User: The target is Cytochrome c domain-containing protein.

Target sequence: MTVVLASAAIADAGAAPTSIGGGAYTEEQAAAGKALFDRSCSTCHNADYYKTVFQTWRGQPLLYLFEQVMSAMPADNPGSFSDVEYESIMAYVLQITGFPAGDAPLSYSNGTMEEIAIEPAS

Starting binder: DKKKKKKKEKKKYKFFKRILGKIIARRRKRYGGNKKADLFLDYIENFMKNPPKKSAEELRKLIQFLIFFSILLDKQ

The predicted pose of the binder on its target:
């Protein structure tokens, strides 16, 4: 009976991120995303805008927001970046909104974004 | 100019089609076997194979809506 509780708690705290508060992108990804963001996004959006976006999507898998971003952004040229570039932009957005970096990179193709919840800092 | 615009819209359509394909595969895995869900997914697959006769811009907007709507359904 106690094994189930301990397993869930330990997994959440330690190995792979289960929320954007758990270190869901790398510093390297955010650095790459900064240049792309500055070129394409910064004049229309600021960190406060993205904090509002995360609150609106609160409780949802990051995957769903990411797919929406890929299909709709930038508004004047949707779908103009590669998967890796969109991952880097999302990493930078997470960084400027105050979420921590970690060792696990964001990846669309490996399926882990479905396991990462959009939970604003508590 | 017209040629370049056509190539751009075709490339975008392929990009969005791949995203929609991943979404419907996920929904098929999650909800496959349900009659209503299978009908909706069959409609989207047929749309991607046999798109309606519309301009490239109209098709792009339509596929973006299908992506948006499918994500909205997942959020519940």
């Amino acid at each position: 009976m106690t094994v189930v509780l301990a397993s869930a708690a330990i997994a959440d705290a330690g190995a792979a991120p289960t929320s954007i508060g758990g270190g869901a992108y790398t510093e390297e990804q955010a650095a790459a995303g900064k240049a792309l963001f500055d070129r394409s996004c910064s004049t229309c959006h600021n960190a406060d805008y993205y904090k509002t976006v995360f609150q609106t999507w609160r409780g949802q898998p990051l995957l769903y927001l990411f797919e929406q971003v890929m299909s709709a952004m930038p508004a004047d040229n949707p779908g103009s970046f590669s998967d890796v570039e969109y991952e880097s932009i999302m990493a930078y957005v997470l960084q400027i909104t105050g979420f921590p970096a970690g060792d696990a990179p964001l990846s669309y193709s490996n399926g882990t974004m479905e396991e990462i919840a959009i939970e604003p800092a508590s | 100019d017209k040629k370049k615009k056509k190539k751009k819209e075709k490339k975008k359509y392929k990009f969005f089609k791949r995203i929609l394909g991943k979404i419907i595969a996920r929904r098929r895995k999650r909800y496959g076997g349900n009659k209503k869900a299978d009908l909706f997914l069959d409609y989207i697959e047929n749309f991607m194979k046999n798109p309606p006769k519309k301009s490239a811009e109209e098709l792009r907007k339509l596929i973006q809506f299908l992506i948006f709507f499918s994500i909205l359904l997942d959020k519940q």

All structures and outcomes here are computed predictions, untested by experiment.

What do the binder substitutions K12R, I19K and K75G do together?

Advisor: K12 hydrogen-bonds to target N77, I19 touches target M70, and K75 meets target W57 and Q60. The mutant is predicted to weaken binding greatly and has no reliable pose. Placing a charge beside the nonpolar methionine may contribute, but the effects cannot be separated.

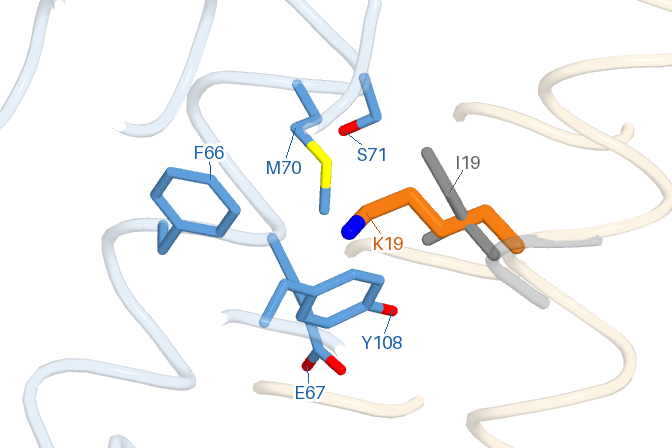
I19K overlaid on the earlier pose near target M70 and Y108, with the old side chain gray, the new orange and target residues blue. The close-ups each come from a single predicted structure, whose polar contacts are dashed; the text counts only contacts that most of the models share.

User: What about I71V?

Advisor: I71, in helix 3, rests against target W57, Y64, E67 and Q68. Valine is predicted to be harmful. Of those target residues it keeps only Q68, probably because it is too short for this pose.

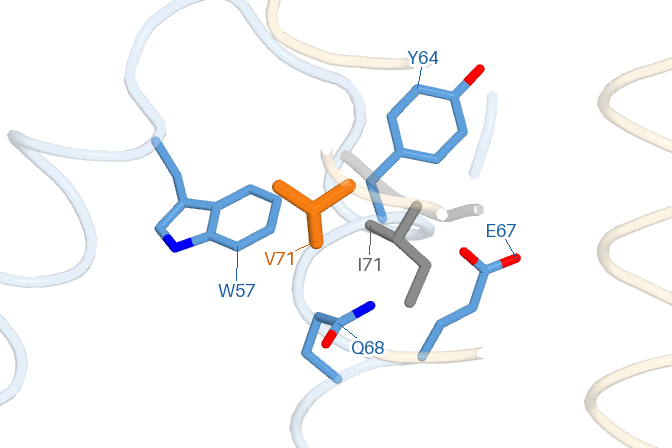
I71V beside target W57, Y64, E67 and Q68.

User: And F16K, R26I and K75Y?

Advisor: F16 lies against target S71, P78 and G79. R26 touches target L63 and Y64 and forms a salt bridge with target E67, while K75 meets target W57 and Q60. The combination is predicted to be very harmful. No dependable pose emerges, possibly because an aromatic contact and a charge pair disappear together.

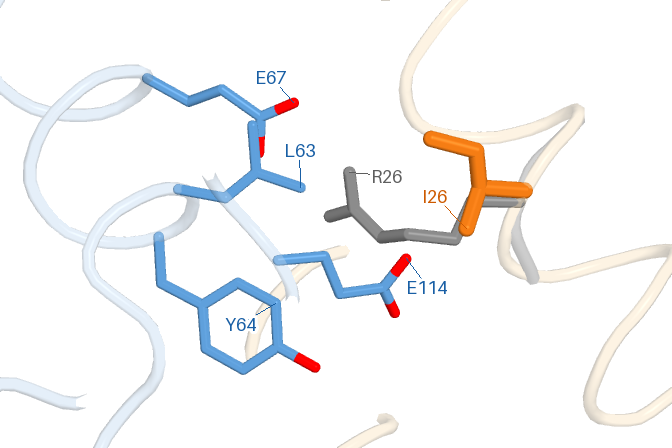
R26I overlaid on the earlier pose near target L63, Y64 and E67.

User: How do I19W, F68L and D74A fare?

Advisor: I19 touches target M70, F68 grazes target Q68, and D74 leans on target Y64. Together the substitutions are predicted to weaken binding. W19 reaches target F66, M70 and Y108, while L68 and A74 make little contact. The pose shifts, and binder R26 trades its contacts, including the salt bridge, for target Y108, which may outweigh the tryptophan's broader reach.

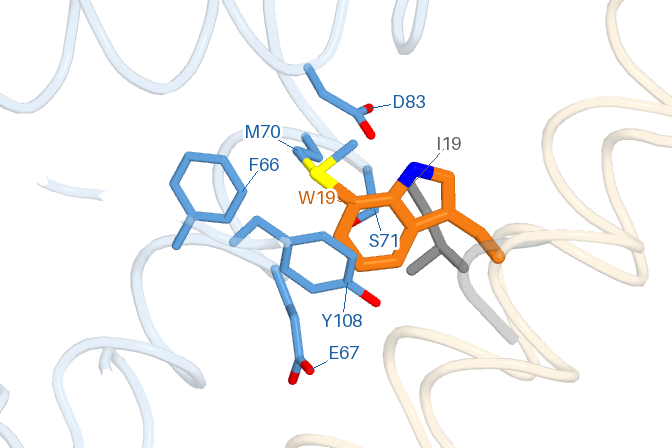
I19W among target F66, M70 and Y108.

User: What does R18Q do?

Advisor: R18, in helix 1, forms a salt bridge with target D83. Replacing it is predicted to weaken binding sharply. The binder has no convincing placement, suggesting that neutral glutamine cannot stand in for this charge.

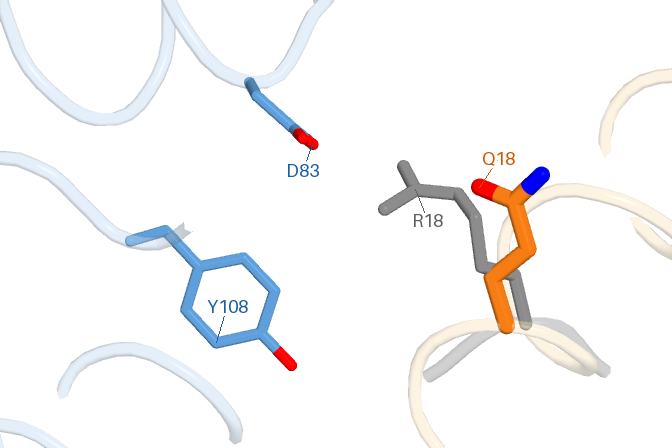
R18Q near target D83 and Y108.

User: And R26Q?

Advisor: R26, further along helix 1, touches target L63 and Y64 and pairs with target E67. The substitution is predicted to be harmful. Q26 meets target L63 and E114. Binder R27 and K29 gain salt bridges to target E67 and E114 respectively, but binder R30 loses its bonds to target Y64 and E114, so compensation seems partial.

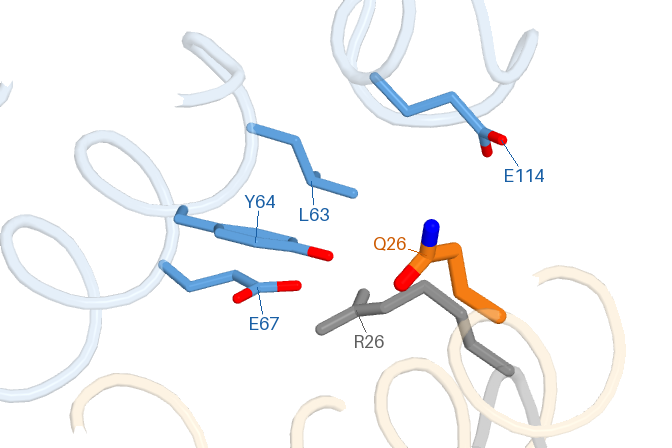
R26Q with target L63, Y64, E67 and E114.

User: What about R26A?

Advisor: This removes the same arginine from target L63, Y64 and E67, and is predicted to be very harmful. No trustworthy pose remains. Glutamine also lacks the charge yet fares better, so side-chain reach probably matters too.

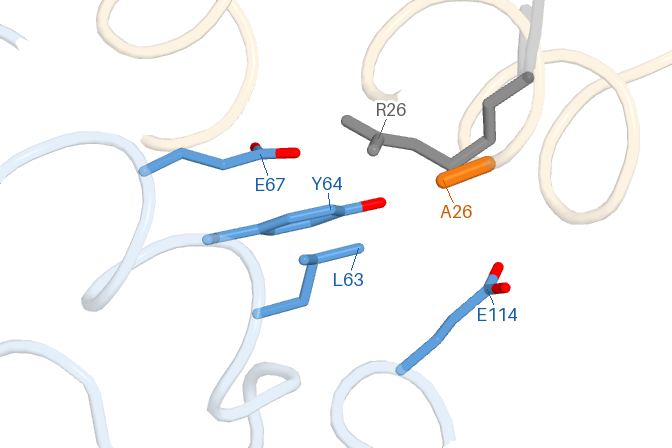
R26A with target L63, Y64, E67 and E114.

User: How does I19M fare?

Advisor: I19, in helix 1, sits against target M70. Methionine here is predicted to weaken binding. It keeps that contact and adds target E67, so the contacts do not explain the loss.

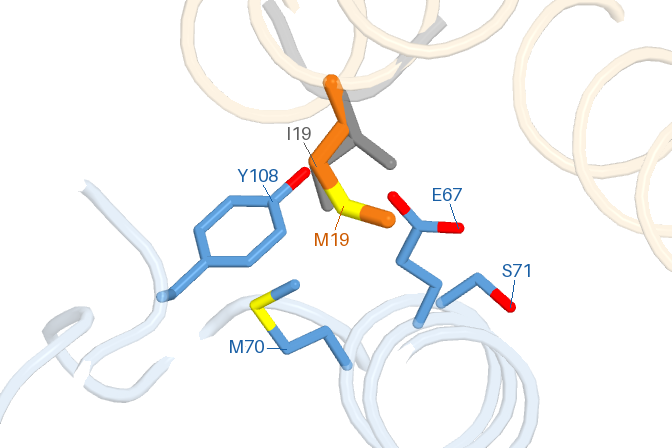
I19M beside target E67 and M70.

User: And K75N?

Advisor: K75, at the end of helix 3, touches target W57 and Q60. The change is predicted to be harmful. N75 retains only target Q60, perhaps because it lacks lysine's long hydrocarbon stretch for reaching the tryptophan ring.

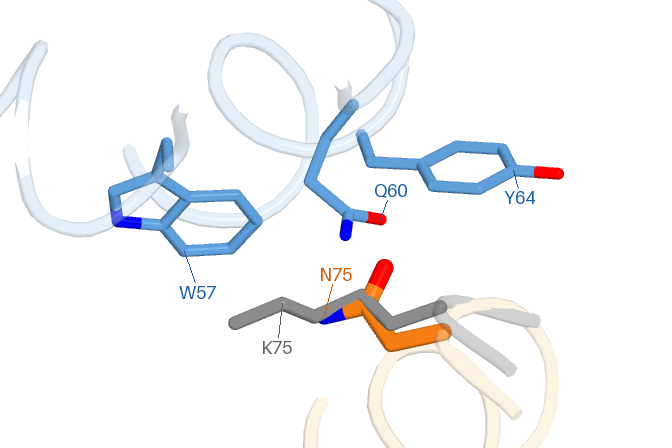
K75N near target W57, Q60 and Y64.

User: What happens with F15S?

Advisor: F15, in helix 1, contacts target M70, G79 and Y86. Serine is predicted to be helpful, and this mutant replaces the starting binder as the current lead. S15 touches only target G79, and the pose shifts. Binder K22 gains a salt bridge to target D83, and binder K8 and R26 hydrogen-bond to the target backbone at D76 and Y108, although binder K12 lets go of target N77. The benefit may come from this repositioning more than from serine's own contact.

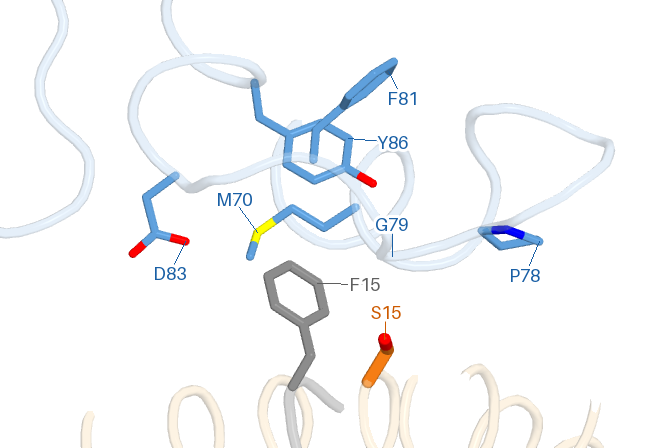
F15S among target M70, G79 and Y86.

User: What does I71L do to the current lead?

Advisor: I71 now touches target Q60 and Y64. Leucine is predicted to weaken binding. It keeps both neighbors, but binder R60 loses its hydrogen bond to the backbone of target S71, possibly because the different branching nudges helix 3.

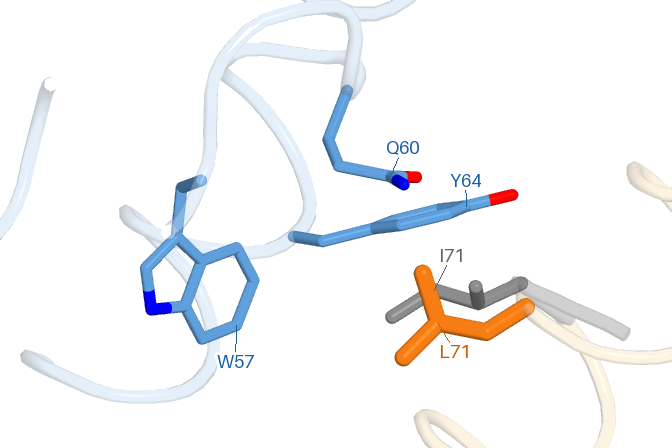
I71L beside target W57, Q60 and Y64.

User: And I63T?

Advisor: I63, in helix 3, rests on target S71. Threonine is predicted to be harmful. It only brushes that serine, and binder R60 again loses its backbone hydrogen bond. The larger nonpolar side chain may steady this patch.

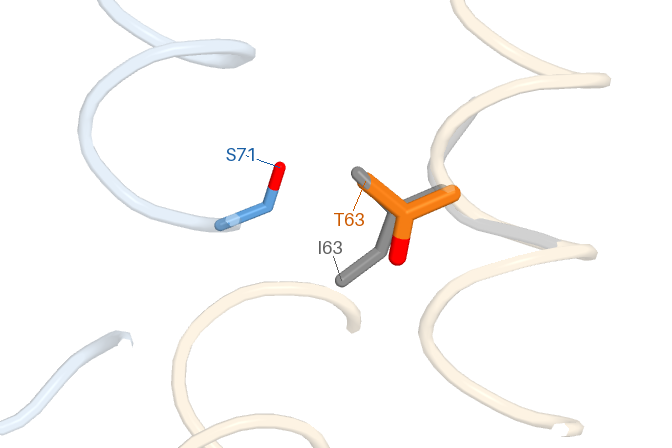
I63T beside target S71.

User: What about R30K, P51N and S70Q?

Advisor: R30 hydrogen-bonds to target Y64 and pairs with target E114. P51, in a loop, has no lasting target contact, and S70 touches target Y64. This mutant is predicted to weaken binding greatly. K30 keeps the salt bridge and Q70 still meets the tyrosine, but binder positions 27, 30 and 31 lose their contacts with it, and binder R60 loses its bond to target S71. Disruption around the tyrosine is a plausible cause, though no single substitution can be blamed.

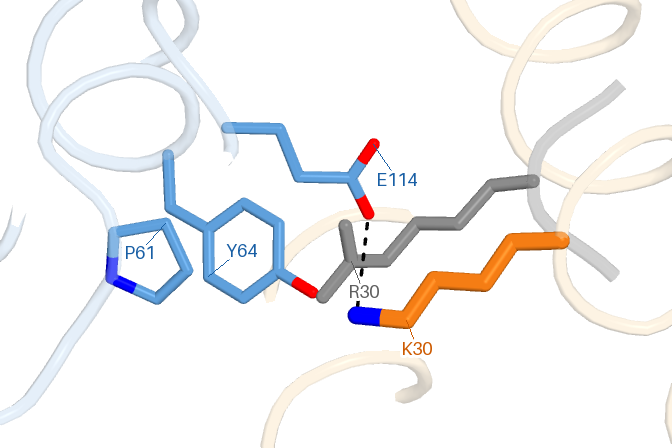
R30K near target P61, Y64 and E114.

User: How does I71V fare with F15S present?

Advisor: Here I71 contacts target Q60 and Y64. Valine is predicted to be harmless, with no clear gain, so the current lead stays. Both contacts survive, though binder K8 loses its bond to target D76. The shifted pose apparently demands less reach here than the starting pose does.

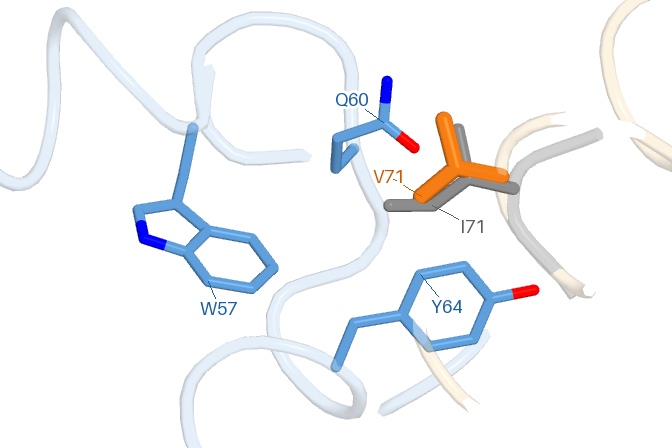
I71V beside target W57, Q60 and Y64.

User: And S15F, I67V and D74T?

Advisor: S15 touches target G79. In helix 3, I67 contacts target W57, Y64, E67 and Q68, and D74 touches and hydrogen-bonds to target Y64. The combination is predicted to strengthen binding and becomes the current lead. F15 regains target M70 and Y86, V67 gives up only target Q68, and T74 hydrogen-bonds to target Q60 while staying against target Y64. Binder K12 also recovers target N77. The helix 3 changes may let the aromatic contacts return in a better overall fit, but none of the substitutions is tested alone.

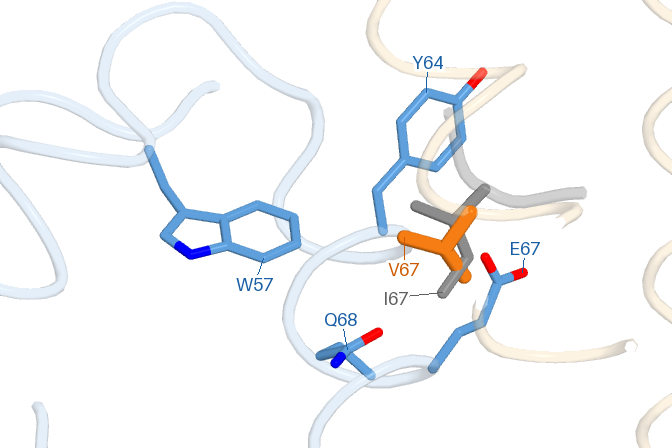
I67V among target W57, Y64, E67 and Q68.

User: What do K29R, L39D and S70Q do?

Advisor: K29 in helix 1 and L39 in helix 2 make no consistent target contact, while S70 touches target Y64. The mutant is predicted to be very harmful. R29 and D39 remain off the interface, Q70 keeps its neighbor, and binder R26 gains a hydrogen bond to target Y108, so the contacts offer no explanation. Aspartate in place of leucine might destabilize the binder's fold, although S70Q appears in another poor mutant too.

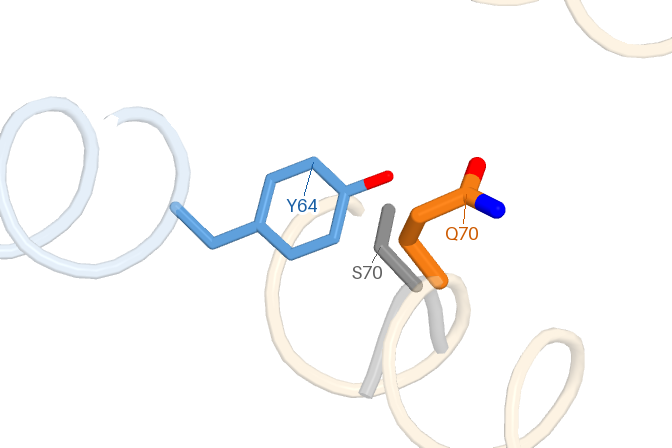
S70Q beside target Y64.

User: Which design is best overall?

Advisor: The current lead, which is predicted to bind far better than the starting binder. With F15 restored, it differs only by I67V and D74T.

Final binder: DKKKKKKKEKKKYKFFKRILGKIIARRRKRYGGNKKADLFLDYIENFMKNPPKKSAEELRKLIQFLVFFSILLTKQ

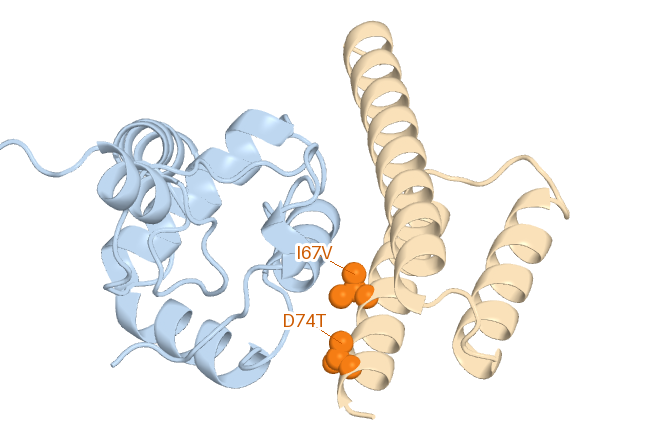
The final complex, with the target pale blue, the binder pale orange, and the I67V and D74T side chains as orange spheres.

User: What does this target want from a binder?

Advisor: The predictions favor long, positive side chains on helix 1 facing the target's acidic residues: R18 for target D83, R27 for target E67, and R30 for target E114 and E115. Binder R26 ends up against target Y108. Nonpolar contact comes from binder F15, F16 and I19 around target M70, P78 and G79, although position 15 also accepts serine in a shifted pose.

On helix 3, they favor R60 and I63 beside target S71, and the compact, beta-branched V67, I71 and T74 across target W57, Q60 and Y64. Binder Y31 and S70 also engage that tyrosine.

They argue against neutralizing binder R18, shortening binder R26, and making I19M, I63T, I71L or K75N. These preferences can depend on the pose, as I71V shows, and extra contacts alone do not ensure stronger predicted binding.